Scientist: The target is the Type I-E CRISPR-associated protein Cse2/CasB: MGITKSSLEKNPESCQALLTWWRDLDNNRGDRADLRRCHNTVEVVFNPAYHKLWLSLNKLGFGNRDSVALIAGVLVHVKNNQSGESFAAQMASVKDGSNAQVSGLRFKRLLKIKDKEKLFSSIVRIVKLMNGNVNVCNLANSLYWWNDITRKEWAYSYYEKAPGTKS

The starting nanobody, numbered sequentially along its chain, is: QVQLQESGGGLVQAGGSLRLSCAASGSISNTFSTDWDRQAPGKQRELVATIFWPGIKFYADSVKGRFTISRDNAKNTVYLQMNSLKPEDTAVYYCNADIEVGPYKLTDYWGQGTQVTVSS

The predicted pose of the binder on its target:
């Protein structure tokens, strides 16, 4: 139980709860607007939408308050759920021309951020750079479990798609 | 433990070349990535180049086409070939590596730095 990492994305109940919450933000435009103005997780925890999300995920075993606050504060900026690829692979995808949506050095700088609280503004900026088109459950799982394993998995996913220079 | 040692810095005229080396020693399972950063006096540290496993590379716009990062796995050494050097490339250059030192553990290591001075 505590030895094996649980996946918020691969657990169908938690991914569905997250998607339901995210879609329901369109029905609570005041809460959505307030959540979009948050600059950090401290501000996020005062929003009723955060509390609803935390209750839903906590009963499924995902009760870390800081992680859920980060998820809520980031996902409010997502416009479209695109579930065909991981978030890291999406960053590497070519939008127009020959360059990845998120450049290789910008991606590397993101990977160096180990502190979840410092991650908030950087991920919001990335979601906006991608025009809000992200894999909701994959991103949420990565933010919940922001650790060495996740950063390694992101790098492999990005590398497989990026048009970087190879040796 | 893992140690990183830079070498190859020095004084060179504008237009010249230098090759920096970053040699890793110690208990290494896998080198996940190696970066070259630089810091000029009074400036913030700048990421210049990175190489990921298995060999994909990225460069800062300021050095693209002039600098090449490469890796020799047999020697556990990463190189930065710096061509067409400019006075604005003057800085202390540091290597930084994320190294897998055990199952599910990446540890971040830094070298001591090597001075590169480009005279005009």
């Amino acid at each position: 139980m505590g030895i094996t990492k649980s996946s918020l994305e691969k657990n169908p109940e938690s991914c569905q709860a997250l998607l339901t919450w995210w879609r329901d933000l369109d029905n609570n435009r005041g809460d959505r607007a307030d959540l979009r103005r948050c600059h950090n997780t401290v501000e996020v925890v005062f929003n009723p939408a955060y509390h609803k999300l935390w209750l839903s995920l906590n009963k499924l075993g995902f009760g870390n308050r800081d992680s859920v606050a980060l998820i809520a504060g980031v996902l409010v900026h997502v416009k479209n759920n695109q579930s065909g690829e991981s978030f890291a692979a999406q960053m590497a995808s070519v939008k127009d021309g020959s360059n990845a949506q998120v450049s290789g050095l910008r991606f590397k700088r993101l990977l160096k951020i180990k502190d979840k609280e410092k991650l908030f503004s950087s991920i919001v900026r990335i979601v906006k750079l991608m025009n809000g088109n992200v894999n909701v459950c994959n991103l949420a799982n990565s933010l919940y479990w922001w650790n060495d394993i996740t950063r390694k998995e992101w790098a492999y996913s990005y590398y497989e798609k990026a048009p970087g220079t190879k040796s | 433990q893992v140690q990183l040692q830079e070498s190859g810095g020095g004084l060179v005229q504008a237009g010249g070349s230098l090759r920096l080396s970053c040699a890793a020693s110690g208990s290494i399972s896998n080198t996940f990535s190696t970066d070259w950063d630089r810091q000029a006096p009074g400036k913030q540290r700048e990421l210049v180049a990175t190489i990921f496993w298995p060999g994909i590379k990225f460069y800062a716009d300021s050095v693209k086409g002039r600098f090449t990062i490469s890796r020799d796995n047999a020697k556990n050494t990463v190189y930065l070939q710096m061509n067409s050097l400019k006075p604005e490339d003057t800085a202390v250059y540091y290597c930084n590596a994320d190294i897998e030192v055990g199952p599910y553990k990446l540890t971040d290591y830094w070298g001591q730095g090597t001075q590169v001075t480009v005279s005009s």

Colleague: Every structure and change in binding here comes from computer predictions, and none is measured.

Scientist: The first round makes W53S and P54F in the binder's CDR2. Trp53 rests against the target's Tyr156, and Pro54 against its Tyr159. What happens?

Colleague: The pair scores above the starting design and is carried forward. Ser53 has no lasting contact, but Phe54 lies against both tyrosines. In CDR3, the binder's Asp98 also gains salt bridges to the target's Lys114 and Arg151. An aromatic ring may serve the tyrosine patch better from position 54, though neither mutation is tested alone.

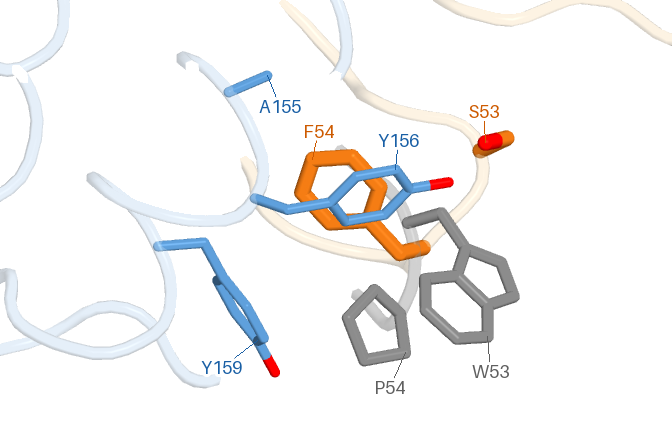
W53S and P54F near the target's Ala155, Tyr156 and Tyr159, with old side chains gray, new ones orange and target residues blue. Here and below, any dashes link polar atoms that lie close in one sampled model; some don't hold up in repeat predictions, and the text doesn't count them.

Scientist: Next is F58D, also in CDR2, where the phenylalanine touches the target's Gly104, Leu105 and Tyr158.

Colleague: That scores far above the best design so far and takes its place. Asp58 stays against Gly104 and hydrogen-bonds to the backbone of Leu105, while the binder's Thr50 gains a hydrogen bond to the target's Lys108. The exposed backbone probably suits a small hydrogen-bond acceptor better than a ring.

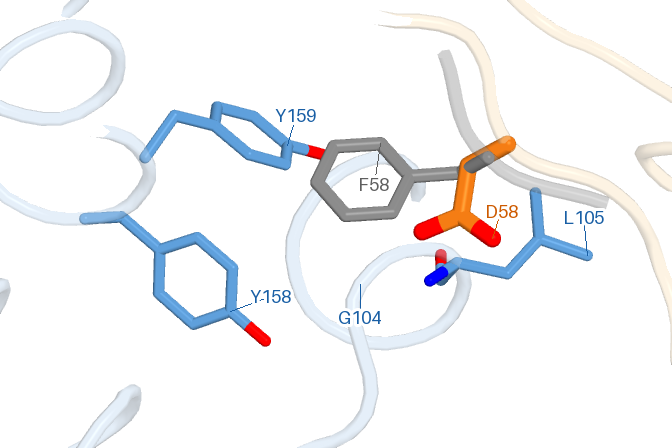
F58D beside the target's Gly104, Leu105, Tyr158 and Tyr159.

Scientist: What about F32W in CDR1 with Y104T in CDR3? Phe32 sits against the target's Lys152, Ala155 and Tyr156, and Tyr104 against its Ile149.

Colleague: Together they score above the best design so far, and both are kept. Trp32 retains Lys152 and Ala155, reaches the target's Leu111 and hydrogen-bonds to Tyr156. Thr104 still touches Ile149. Elsewhere, the binder's Asp58 settles against the target's Leu105, and its Asn96 hydrogen-bonds to the target's Lys112. Tryptophan's larger ring and NH donor could explain the gain, but the credit belongs to the pair.

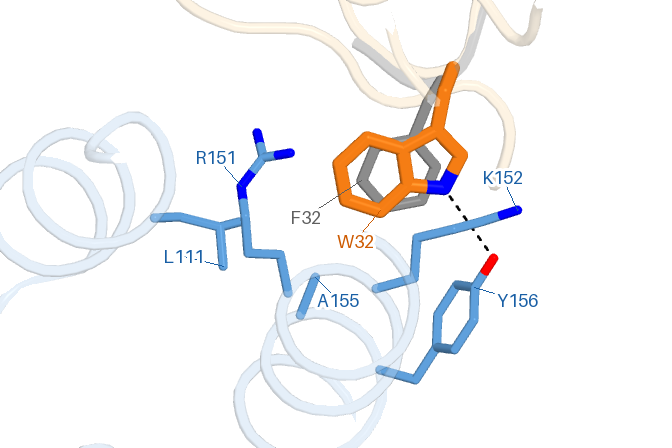
F32W among the target's Leu111, Lys152, Ala155 and Tyr156.

Scientist: The binder's Lys105, in CDR3, only grazes the target's Asp148. How does K105S do?

Colleague: It scores about level with the best design so far, which stays in place. Serine grazes Asp148 too. Despite the opposite charges, the lysine makes no steady salt bridge, so there seems little to lose.

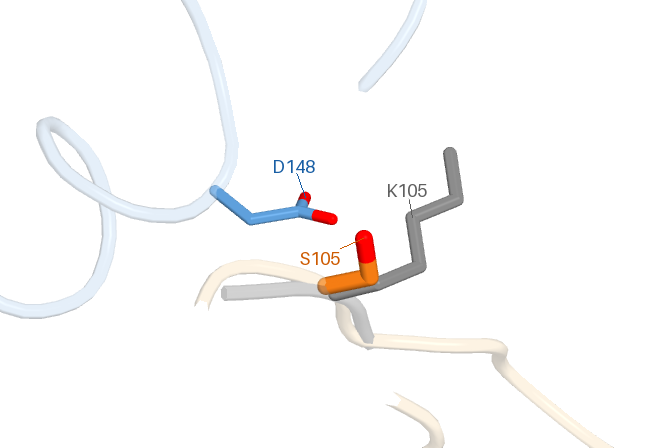
K105S near the target's Asp148.

Scientist: And D98E? That CDR3 aspartate forms a salt bridge with the target's Arg151.

Colleague: The score hardly moves, so Asp98 stays. Glu98 bridges to both Arg151 and the target's Lys114. Either acid appears to suit this basic patch, and the extra reach brings no clear predicted benefit.

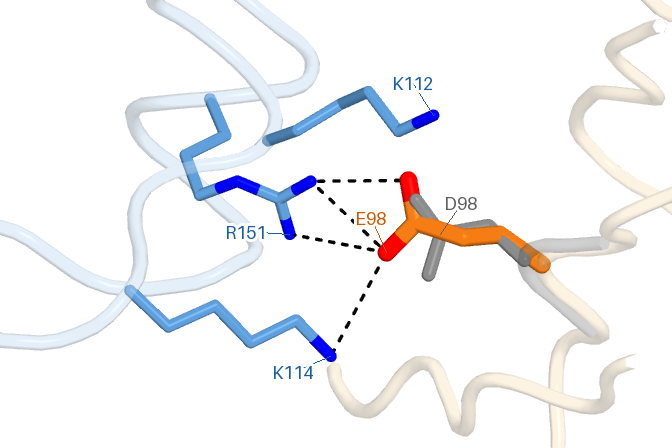
D98E with the target's Lys112, Lys114 and Arg151.

Scientist: Then comes T107N, at a CDR3 threonine that brushes the target's Lys114.

Colleague: It scores much the same and is not adopted. Asn107 is just as marginal a contact. The binder's Asp108 loses its salt bridge to Lys114, which suggests that this pairing is dispensable.

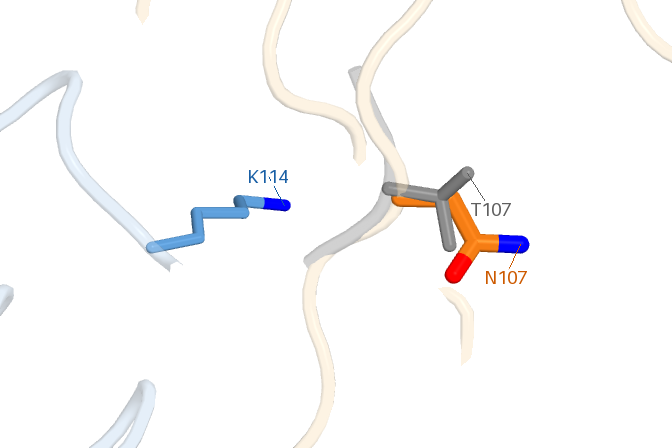
T107N near the target's Lys114.

Scientist: Suppose I56V is combined with K105S. Ile56, in CDR2, touches the target's Tyr159 and Thr165, while Lys105 has that faint contact with its Asp148.

Colleague: The combination scores on a par with the best design so far, and neither mutation is kept. Val56 holds Tyr159 but loses Thr165, Ser105 still skims Asp148, and the binder's Asp58 slips off the target's Leu105. A smaller branched side chain apparently covers enough of the tyrosine.

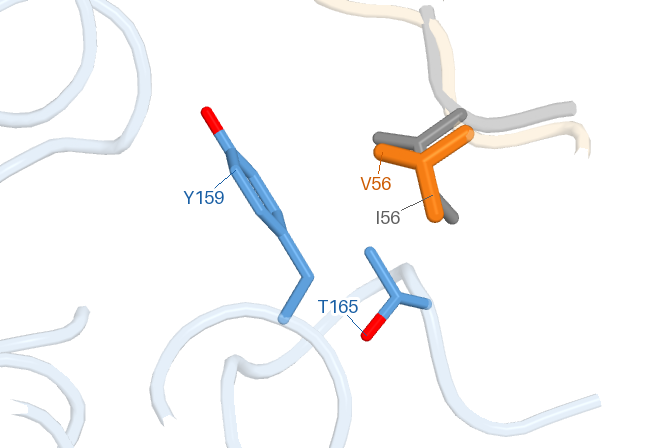
I56V beside the target's Tyr159 and Thr165.

Scientist: Glu100 in CDR3 makes a salt bridge with the target's Lys152. What does E100Y do?

Colleague: It scores below the best design so far and is dropped. Tyr100 makes only glancing contact with Lys152 and the target's Tyr156. The likely cost is the lost charge pair, which a loosely placed ring does not replace.

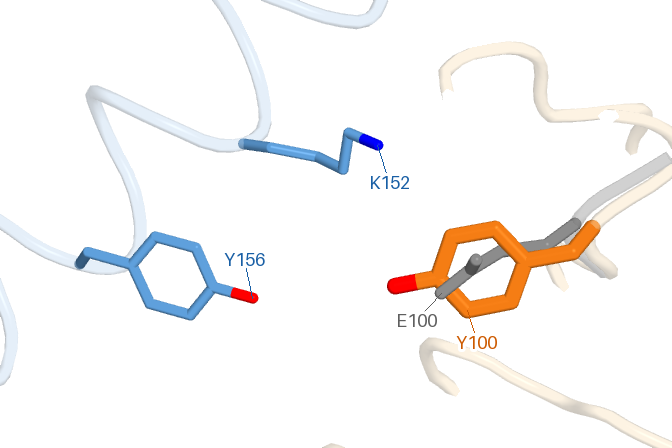
E100Y near the target's Lys152 and Tyr156.

Scientist: Now take E100R with D108T. These CDR3 acids pair with the target's Lys152 and Lys114, respectively.

Colleague: This variant scores far below, so both acids stay. Arg100 finds no stable partner, and Thr108 scarcely reaches Lys114. Both salt bridges are gone, and a positive charge is added near a basic surface. The previous round makes position 100 a likely contributor, but the effects are not separated.

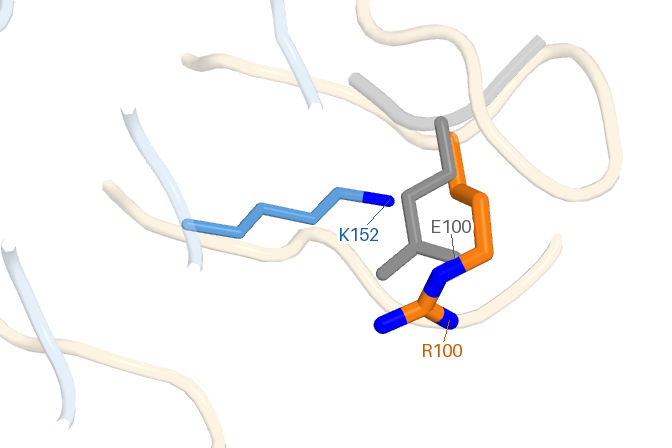
E100R near the target's Lys152.

Scientist: How about L106R and T107Y in CDR3? Leu106 lies against the target's Asp148 and Lys152, and its backbone hydrogen-bonds to the target's Lys114 and Asp148. Thr107 just brushes Lys114.

Colleague: The score falls far below the best design so far, and the pair is discarded. Arg106 makes a salt bridge with Asp148, but comes close to the target's like-charged Arg151, and the backbone hydrogen bonds disappear. Tyr107 holds no contact. The binder's Trp32 also loses its hydrogen bond to the target's Tyr156, Asp98 its bridge to Arg151, and Thr104 its contact with Ile149. The loop seems to be unseated, at a cost the new charge pair cannot offset.

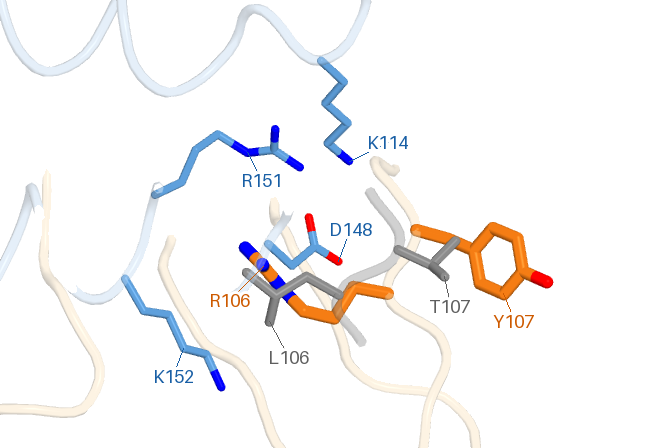
L106R and T107Y with the target's Lys114, Asp148, Arg151 and Lys152.

Scientist: Another CDR3 round pairs N96Q with T107R. Asn96 hydrogen-bonds to the target's Lys112, and Thr107 is at the fringe of its Lys114.

Colleague: That scores about even, leaving the best design so far unchanged. Gln96 only skims Lys112, and Arg107 has no steady contact. The hydrogen bond looks expendable, and position 107 may tolerate a positive charge because it stays clear of the target.

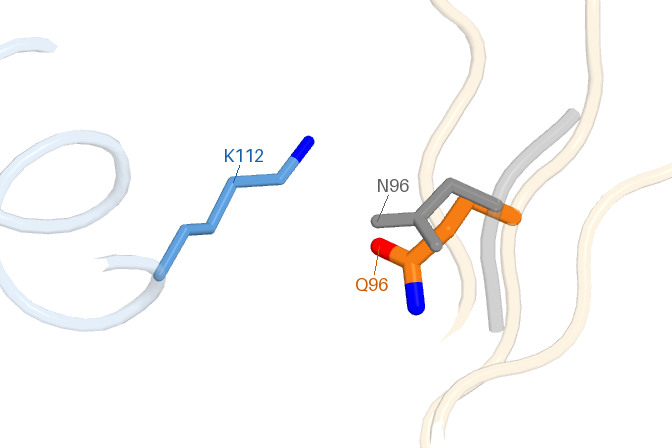
N96Q beside the target's Lys112.

Scientist: What of K105N, back at the binder lysine that grazes the target's Asp148?

Colleague: It scores neither clearly above nor below, so lysine remains. Asn105 is equally peripheral. The binder's Asn96 loses its hydrogen bond to the target's Lys112, again with no apparent penalty.

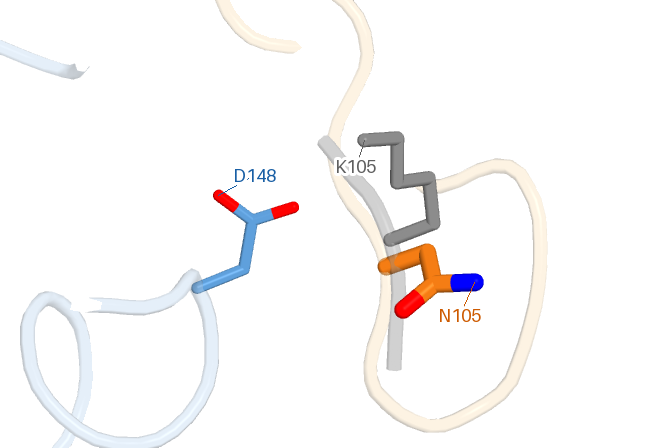
K105N near the target's Asp148.

Scientist: Thr31 in CDR1 has no lasting contact with the target. How does T31V fare?

Colleague: The score is essentially unchanged, and the mutation is left out. Val31 does not engage the target either, so swapping a hydroxyl for a methyl presumably goes unfelt at the interface.

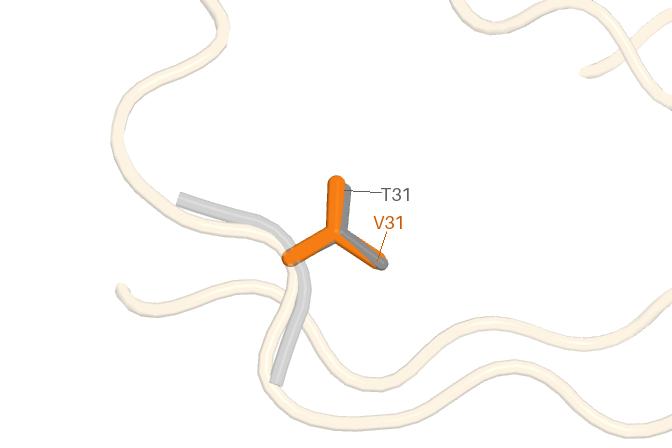
T31V, with no target residue close enough to be drawn.

Scientist: And D35N? This CDR1 aspartate forms a salt bridge with the target's Lys108.

Colleague: It scores below the best design so far, so Asp35 is retained. Asn35 makes only faint contact with Lys108 and the target's Lys112. Asparagine has nearly the same shape but no charge, which points to the negative charge as what matters near these lysines.

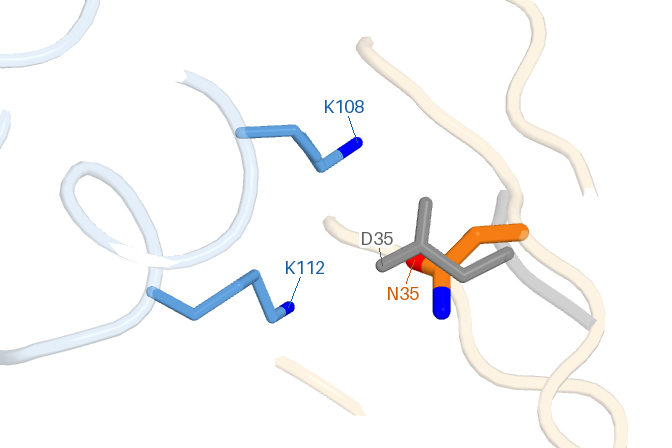
D35N with the target's Lys108 and Lys112.

Scientist: Consider W32Y with D35L, both in CDR1. Trp32 touches the target's Leu111, Lys152 and Ala155 and hydrogen-bonds to its Tyr156, while Asp35 pairs with its Lys108.

Colleague: They score far below and are set aside. The prediction cannot place this binder reliably, so there are no new contacts to interpret. Losing the charge at 35 plausibly contributes, given D35N, but the tyrosine's share is unknown.

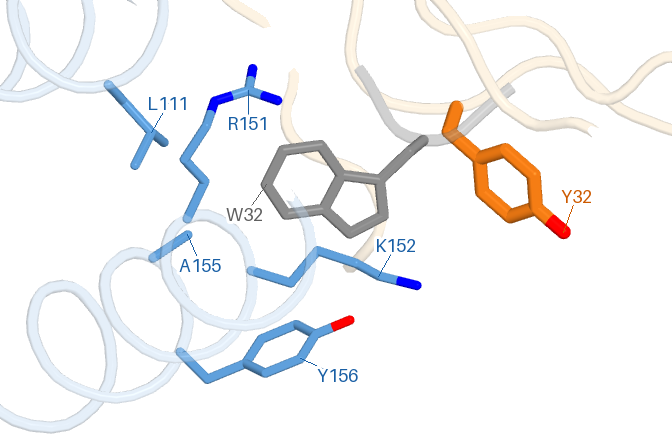
W32Y, with the variant laid onto the earlier design's pose, near the target's Leu111, Lys152, Ala155 and Tyr156.

Scientist: What happens with L106Y alone? The binder's leucine rests on the target's Asp148 and Lys152, with backbone hydrogen bonds to Lys114 and Asp148.

Colleague: It scores far below the best design so far, and leucine stays. Tyr106 keeps the backbone bonds and the Asp148 contact, and hydrogen-bonds to Lys152. But the binder's Glu100 loses its salt bridge to that lysine, and its Trp32 loses the hydrogen bond to the target's Tyr156. As with arginine, a larger, more polar side chain seems to disturb the surrounding contacts.

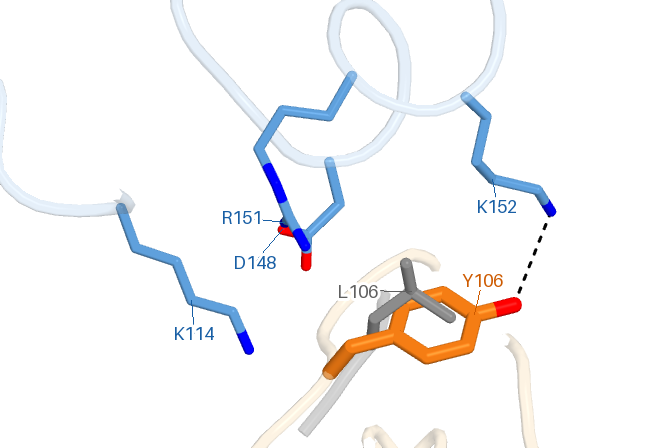
L106Y among the target's Lys114, Asp148, Arg151 and Lys152.

Scientist: And D35Y with F54I? Asp35 in CDR1 pairs with the target's Lys108, and Phe54 in CDR2 lies against its Tyr156 and Tyr159.

Colleague: This pair scores far below and is not taken forward. The binder is modelled in a different pose, with Tyr35 hydrogen-bonding to the target's Arg106 and touching its Arg109, and Ile54 against the target's His39 and Ser121. Removing a charge pair and an aromatic contact together may leave too little to hold the original arrangement.

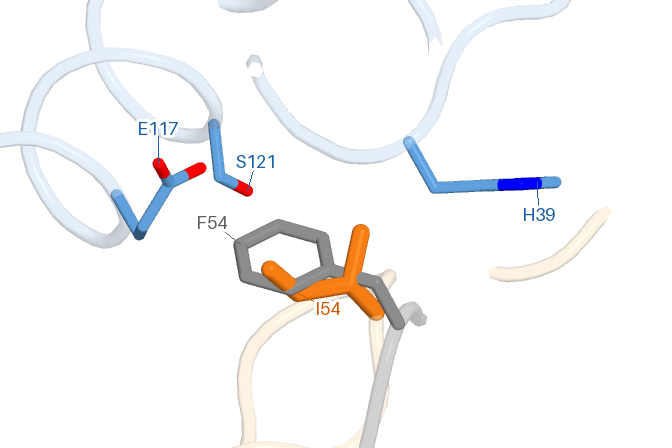
F54I, with the old binder laid onto the new pose, near the target's His39, Glu117 and Ser121.

Scientist: Which design comes out best overall?

Colleague: The one from the third round, carrying F32W, W53S, P54F, F58D and Y104T. It scores far above the start, and its interface is predicted with confidence: QVQLQESGGGLVQAGGSLRLSCAASGSISNTWSTDWDRQAPGKQRELVATIFSFGIKDYADSVKGRFTISRDNAKNTVYLQMNSLKPEDTAVYYCNADIEVGPTKLTDYWGQGTQVTVSS

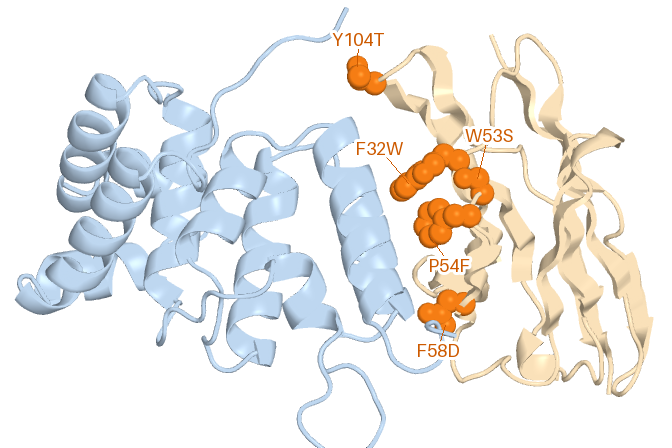
The whole final complex, with the target pale blue, the binder pale orange and side chains that differ from the start as orange spheres.

Scientist: So what does this target want from a binder?

Colleague: The predictions favor acids facing its basic, largely helical surface, especially the binder's Asp35 at the target's Lys108 and Glu100 at its Lys152. Either acid serves at binder position 98, opposite Arg151. The clearest single gain is Asp58, small and polar against the target's Gly104 and Leu105.

They also favor the binder's Trp32, Phe52 and Phe54 over the target's Leu111, Ala155, Tyr156 and Tyr159, although Trp32 and Phe54 each arrive with another mutation and Phe52 is never varied. Leucine is preferred at binder position 106, with its backbone bonded to the target. Binder positions 31, 56, 96, 105 and 107 tolerate some substitution without a gain.

For predicted binding, avoid removing or reversing the charges at 35 and 100, and avoid a large polar residue at 106, where a new bond to the target comes at the expense of neighboring contacts.